Scientist: The surface this nanobody covers is a mostly helical patch on a bacterial PIN domain-containing protein, mixing hydrophobic and charged side chains.

The target is: MKGDRFVLDTNVLISAALSADSTPARVTLWVIAHARLIFAEATFEEFRSRLWRPKFDRYLTIERRNQILHDFSAIADWVELNDDALPVSSRDPDDDMFIRAAMAGSARWLVSGHKDLLDVQGLPAITILTPADMLKRISA

The starting binder is: EVQLVESGGGLVQAGGSLRLFCAASGFTLSPYVMAWLRQAPGKRREWVALILSIGLAAYADSVKDRFTISRDNAKNTVSLQMNSLKPEDTAIYFCARLGRGQFDLWGQGTQVTVSS

How do they meet?

Colleague: The structures and binding effects are a model's predictions, plausible guesses rather than measurements. Numbering runs sequentially along each chain, without an antibody scheme. The binder's three loops, CDR1 to CDR3, gather around the target helix bearing D71, A74 and I75, while its framework reaches target A33 and K2.

Scientist: What does G99→N in CDR3 do?

Colleague: Computed binding goes up, and this mutant becomes the working design. Like glycine, asparagine only grazes target A74, but other binder residues gain contacts. V33 packs against target A74, and R100 and G101 form backbone-to-backbone hydrogen bonds with target A74 and A76, respectively. Replacing a flexible glycine may settle the loop into a shape that pairs with the target's backbone.

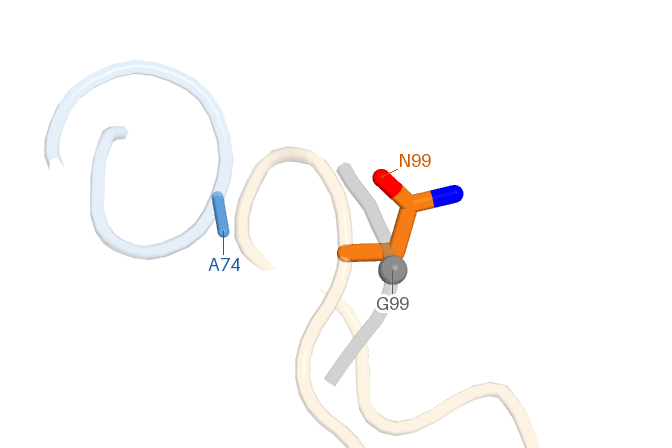
G99→N beside target A74, with the old side chain gray, the new one orange and target residues blue. Throughout, dashed lines are the polar contacts of just the one model drawn; a bond that most other predictions lack is treated as absent in the text.

Scientist: And Y32→D in CDR1?

Colleague: It comes out ahead in the prediction and is kept. Tyrosine rests against target H70, whereas aspartate hardly reaches it. Losing contact doesn't itself explain the gain, though the bulky ring may be awkward here.

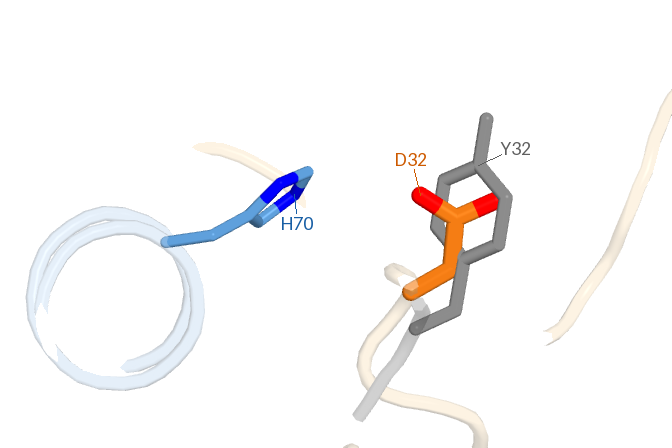
Y32→D with target H70.

Scientist: What about S53→F/L98→T, in CDR2 and CDR3?

Colleague: The pair is strongly disfavored by the calculation. Serine hydrogen-bonds to target D71 through both backbone and side chain; phenylalanine keeps only the backbone bond and leans on target Q67. The shorter threonine gives up most of leucine's packing against target A74 and I75. Either loss could be responsible.

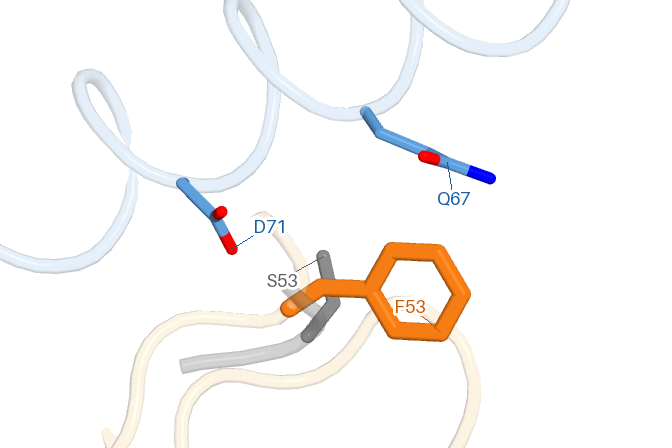
S53→F with target Q67 and D71.

Scientist: How does V33→I in CDR1 fare?

Colleague: Computed binding goes down sharply. Valine nestles against target D71, A74 and I75, and isoleucine loses A74. CDR3 suffers too, losing L98's packing on target A74, R100's salt bridge to target E41 and G101's bond to target A76. One extra carbon seems enough to disturb a tight fit.

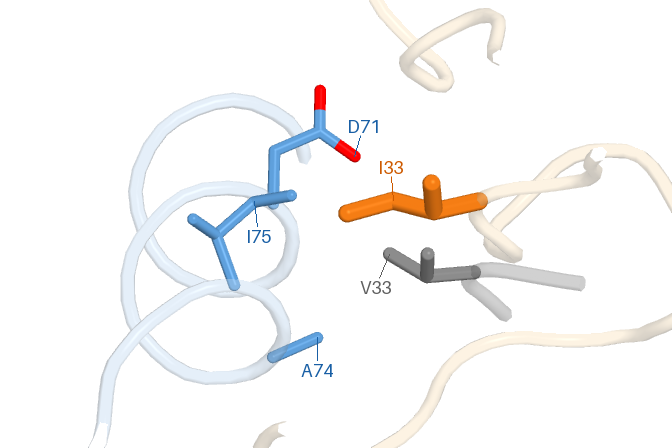
V33→I with target D71, A74 and I75.

Scientist: Suppose CDR3 takes G101→P?

Colleague: That mutant is far inferior by the score. Glycine's backbone bonds to target A74 and A76 vanish, and proline merely brushes target R36 and D77. Binder R100 also loses its salt bridge and sits near the like-charged target R36. Proline has no amide hydrogen to donate and restricts the backbone, which probably spoils the pairing.

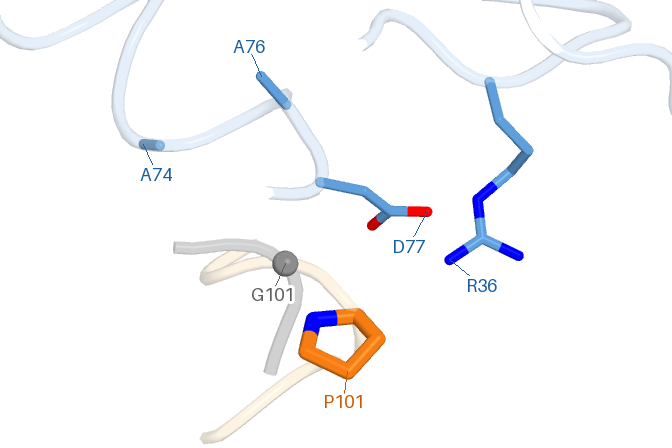
G101→P with target R36, A74, A76 and D77.

Scientist: And N99→D in the same loop?

Colleague: The prediction is about level, so asparagine stays. Both residues just skim target A74, consistent with this position influencing loop shape while caring little about the added charge.

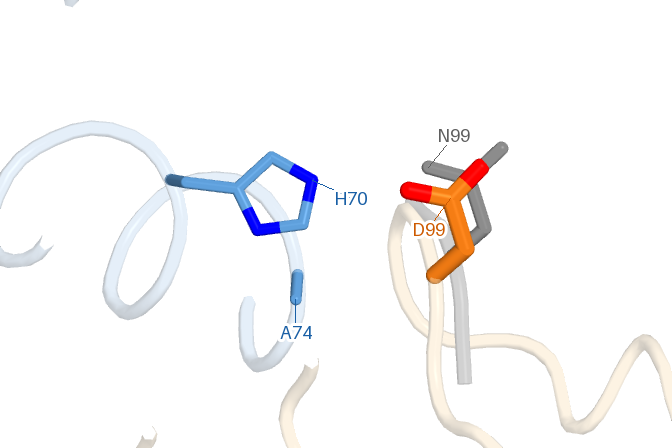
N99→D with target H70 and A74.

Scientist: What happens with S53→T in CDR2?

Colleague: Computed binding is essentially unchanged, and serine remains. Threonine also has a hydroxyl and preserves both hydrogen bonds to target D71. It adds packing there, while binder V33 loses its contact with target I75.

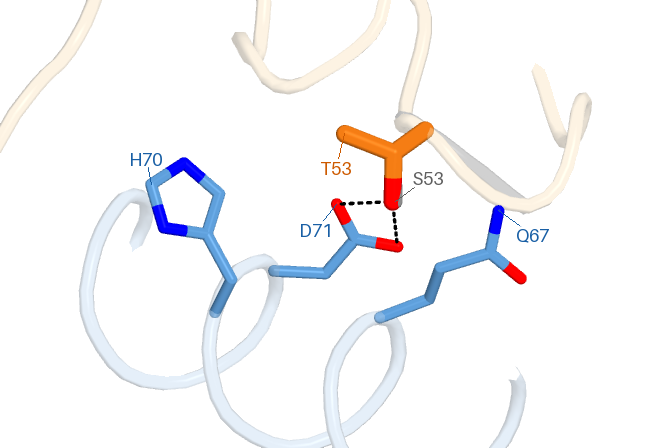
S53→T with target Q67, H70 and D71.

Scientist: How about L52→K/G101→E, across CDR2 and CDR3?

Colleague: It comes out far behind in the prediction. Beforehand, leucine lies against target D71 and glycine bonds to target A74 and A76. The mutant cannot be placed reliably on the target, so there are no new contacts to explain the drop or separate the two mutations.

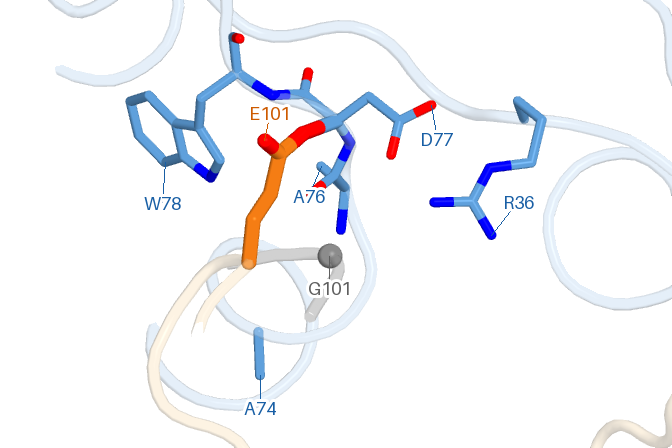
G101→E with target R36, A74, A76, D77 and W78.

Scientist: What does D32→L do in CDR1?

Colleague: It roughly ties by the score, and aspartate stays. Aspartate's faint touch on target H70 gives way to no lasting contact. Since such different residues do equally well, the earlier gain probably reflects removing tyrosine more than adding charge.

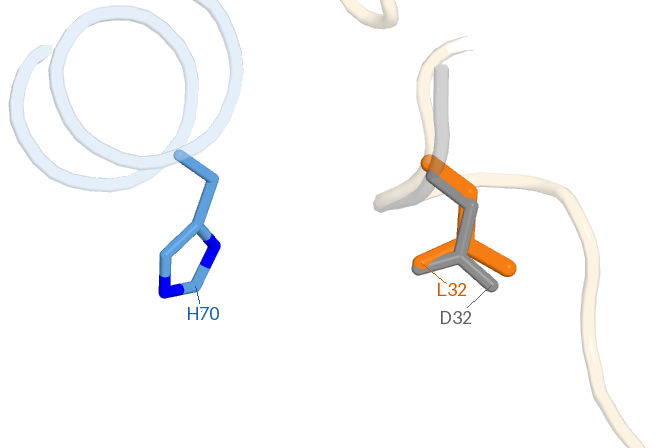
D32→L with target H70.

Scientist: And L52→K alone?

Colleague: The calculation disfavors it heavily. Lysine still packs against target D71 and adds I75, but binder I54 loses its backbone bond to target D71. A nearby acid evidently doesn't guarantee a place for a long, positive side chain.

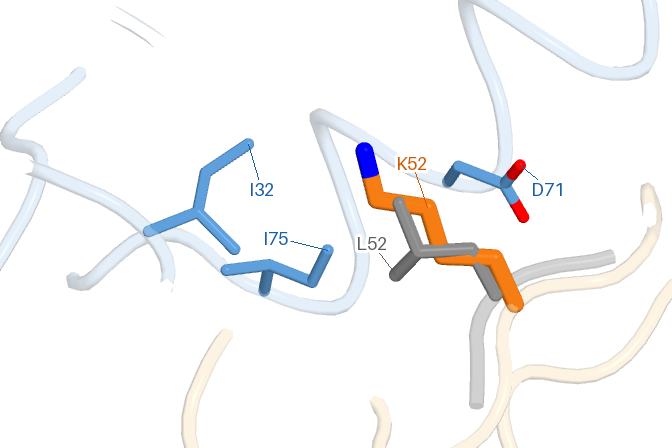
L52→K with target I32, D71 and I75.

Scientist: What comes of P31→G/L56→T, in CDR1 and CDR2?

Colleague: This mutant is superior by the score, and both mutations join the working design. Proline only grazes target H70 and D71, whereas glycine makes a backbone hydrogen bond to H70. Leucine has no stable partner, and threonine lightly touches target L29. The new bond is a plausible cause, but neither mutation is seen alone.

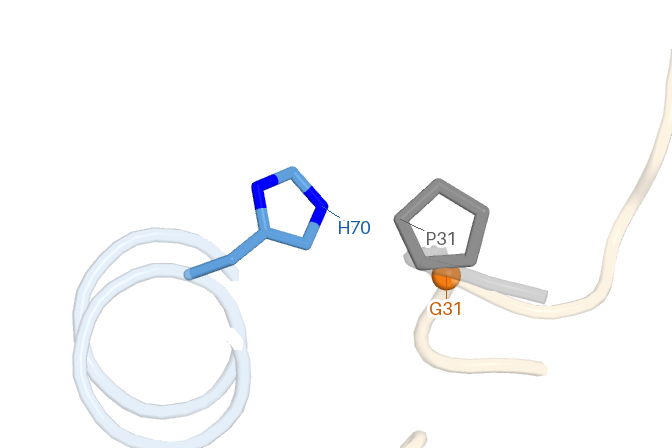
P31→G with target H70.

Scientist: What about L52→F in CDR2?

Colleague: Computed binding goes down. Phenylalanine extends leucine's contact with target D71 to target I32 and I75, but binder L50 loses its hold on I32. The ring may gain its contacts by crowding out a neighbor.

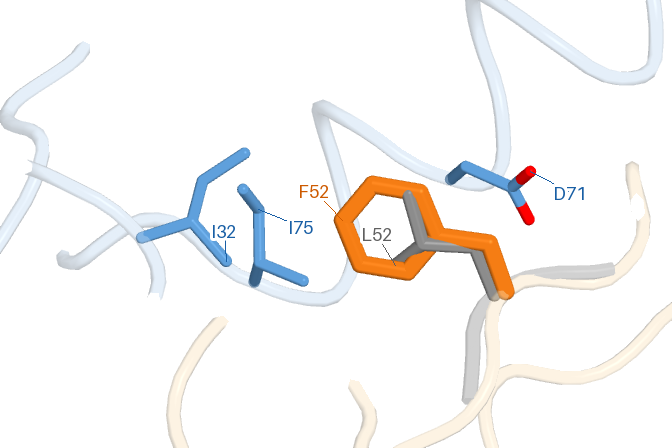
L52→F with target I32, D71 and I75.

Scientist: And L50→S/S53→D, both in CDR2?

Colleague: Together they fall far behind in the prediction. Serine at 50 loses leucine's hydrophobic contact with target I32. Aspartate at 53 packs against and hydrogen-bonds to target Q67, but retains only the backbone bond to target D71. Putting one acid near another may add a penalty, though the two mutations' shares are unknown.

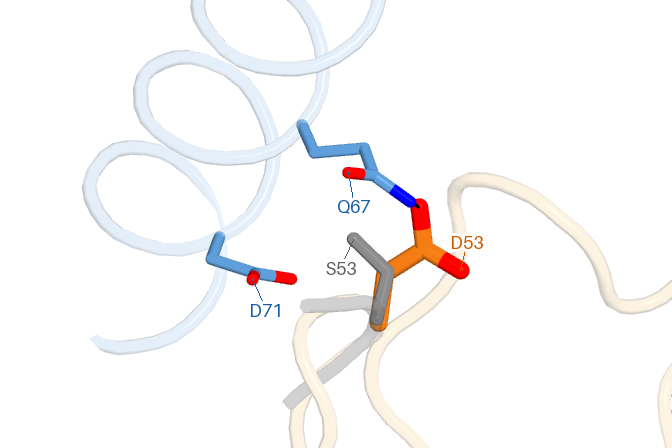
S53→D with target Q67 and D71.

Scientist: How does T28→S in CDR1 do?

Colleague: The calculation has no real preference, so threonine stays. Neither residue keeps up any contact with the target.

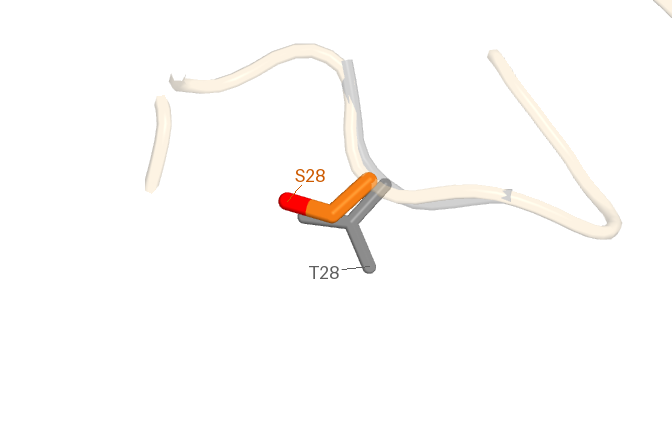
T28→S, with no target residue near enough to draw.

Scientist: What of I54→W in CDR2?

Colleague: It is inferior by the score. Tryptophan lies against target R64 and Q67 as isoleucine does, but the backbone bond to target D71 disappears. Accommodating the large ring may shift the backbone.

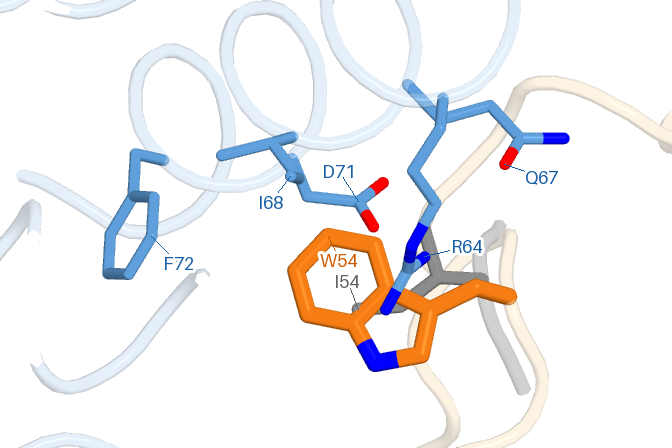
I54→W with target R64, Q67, I68, D71 and F72.

Scientist: And I54→Y?

Colleague: The calculation disfavors that too. Tyrosine keeps the same packing and loses the same bond, suggesting that aromatic bulk is the shared problem.

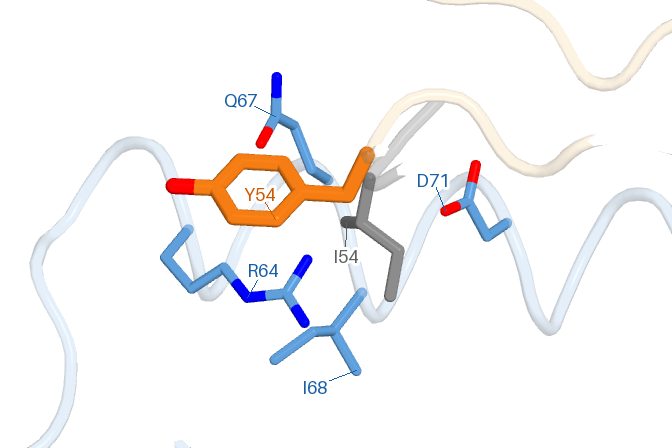
I54→Y with target R64, Q67, I68 and D71.

Scientist: What happens with A58→F/G101→E, in CDR2 and CDR3?

Colleague: Computed binding goes down a long way. Phenylalanine adds target L29 and I32 to alanine's contact with A33, but binder V33, W47 and L50 each lose packing. Glutamate forms a salt bridge with target R36, yet sacrifices glycine's backbone bonds to target R36 and A76 and approaches the negative target D77. Crowding, repulsion and lost bonds could all contribute.

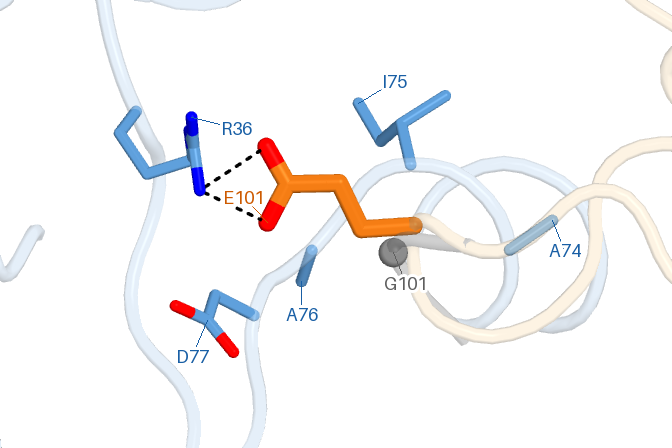
G101→E with target R36, A74, I75, A76 and D77.

Scientist: How about L52→R in CDR2?

Colleague: It comes out far behind in the prediction. Arginine keeps leucine's packing on target D71, adds I75 and even forms a salt bridge with D71, so the contacts don't explain the drop. Taken with lysine and phenylalanine, it suggests this site prefers a compact, uncharged side chain.

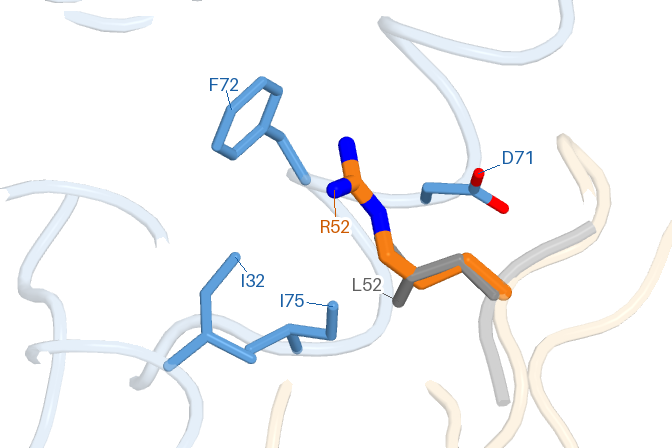
L52→R with target I32, D71, F72 and I75.

Scientist: Which design is best overall?

Colleague: The working design carrying P31→G/Y32→D/L56→T/G99→N. It is far superior to the start by the score, and its interface is predicted with confidence.

Its sequence is: EVQLVESGGGLVQAGGSLRLFCAASGFTLSGDVMAWLRQAPGKRREWVALILSIGTAAYADSVKDRFTISRDNAKNTVSLQMNSLKPEDTAIYFCARLNRGQFDLWGQGTQVTVSS

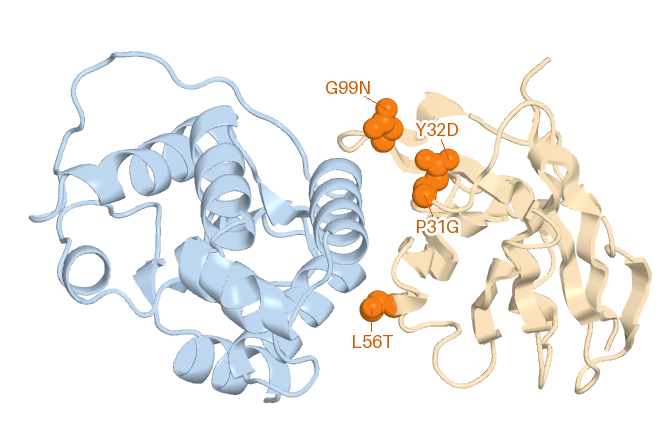
The whole final complex, with the target pale blue, the binder pale orange and side chains that differ from the start as orange spheres.

Scientist: So what does this target want from a binder?

Colleague: The predictions favor hydrogen bonds surrounded by closely fitted aliphatic side chains. Around target D71, that means serine or threonine at binder 53, leucine at 52 and isoleucine at 54. Binder V33 and L98 cover target A74 and I75, while W47, L50 and A58 cover target I32 and A33. Glycine at binder 101 bonds to target R36, A74 and A76, apparently helped by asparagine or aspartate at 99, and glycine at 31 bonds to target H70. Salt bridges join binder R100 to target E41 and binder D61 to target K2.

Binder positions 28 and 32 allow some variety, though tyrosine at 32 is less favored. The predictions argue against extra bulk at 33, aromatics at 52 or 54, positive charge at 52 and replacing G101. Added contacts tend not to pay when they cost a backbone bond or a neighbor's packing.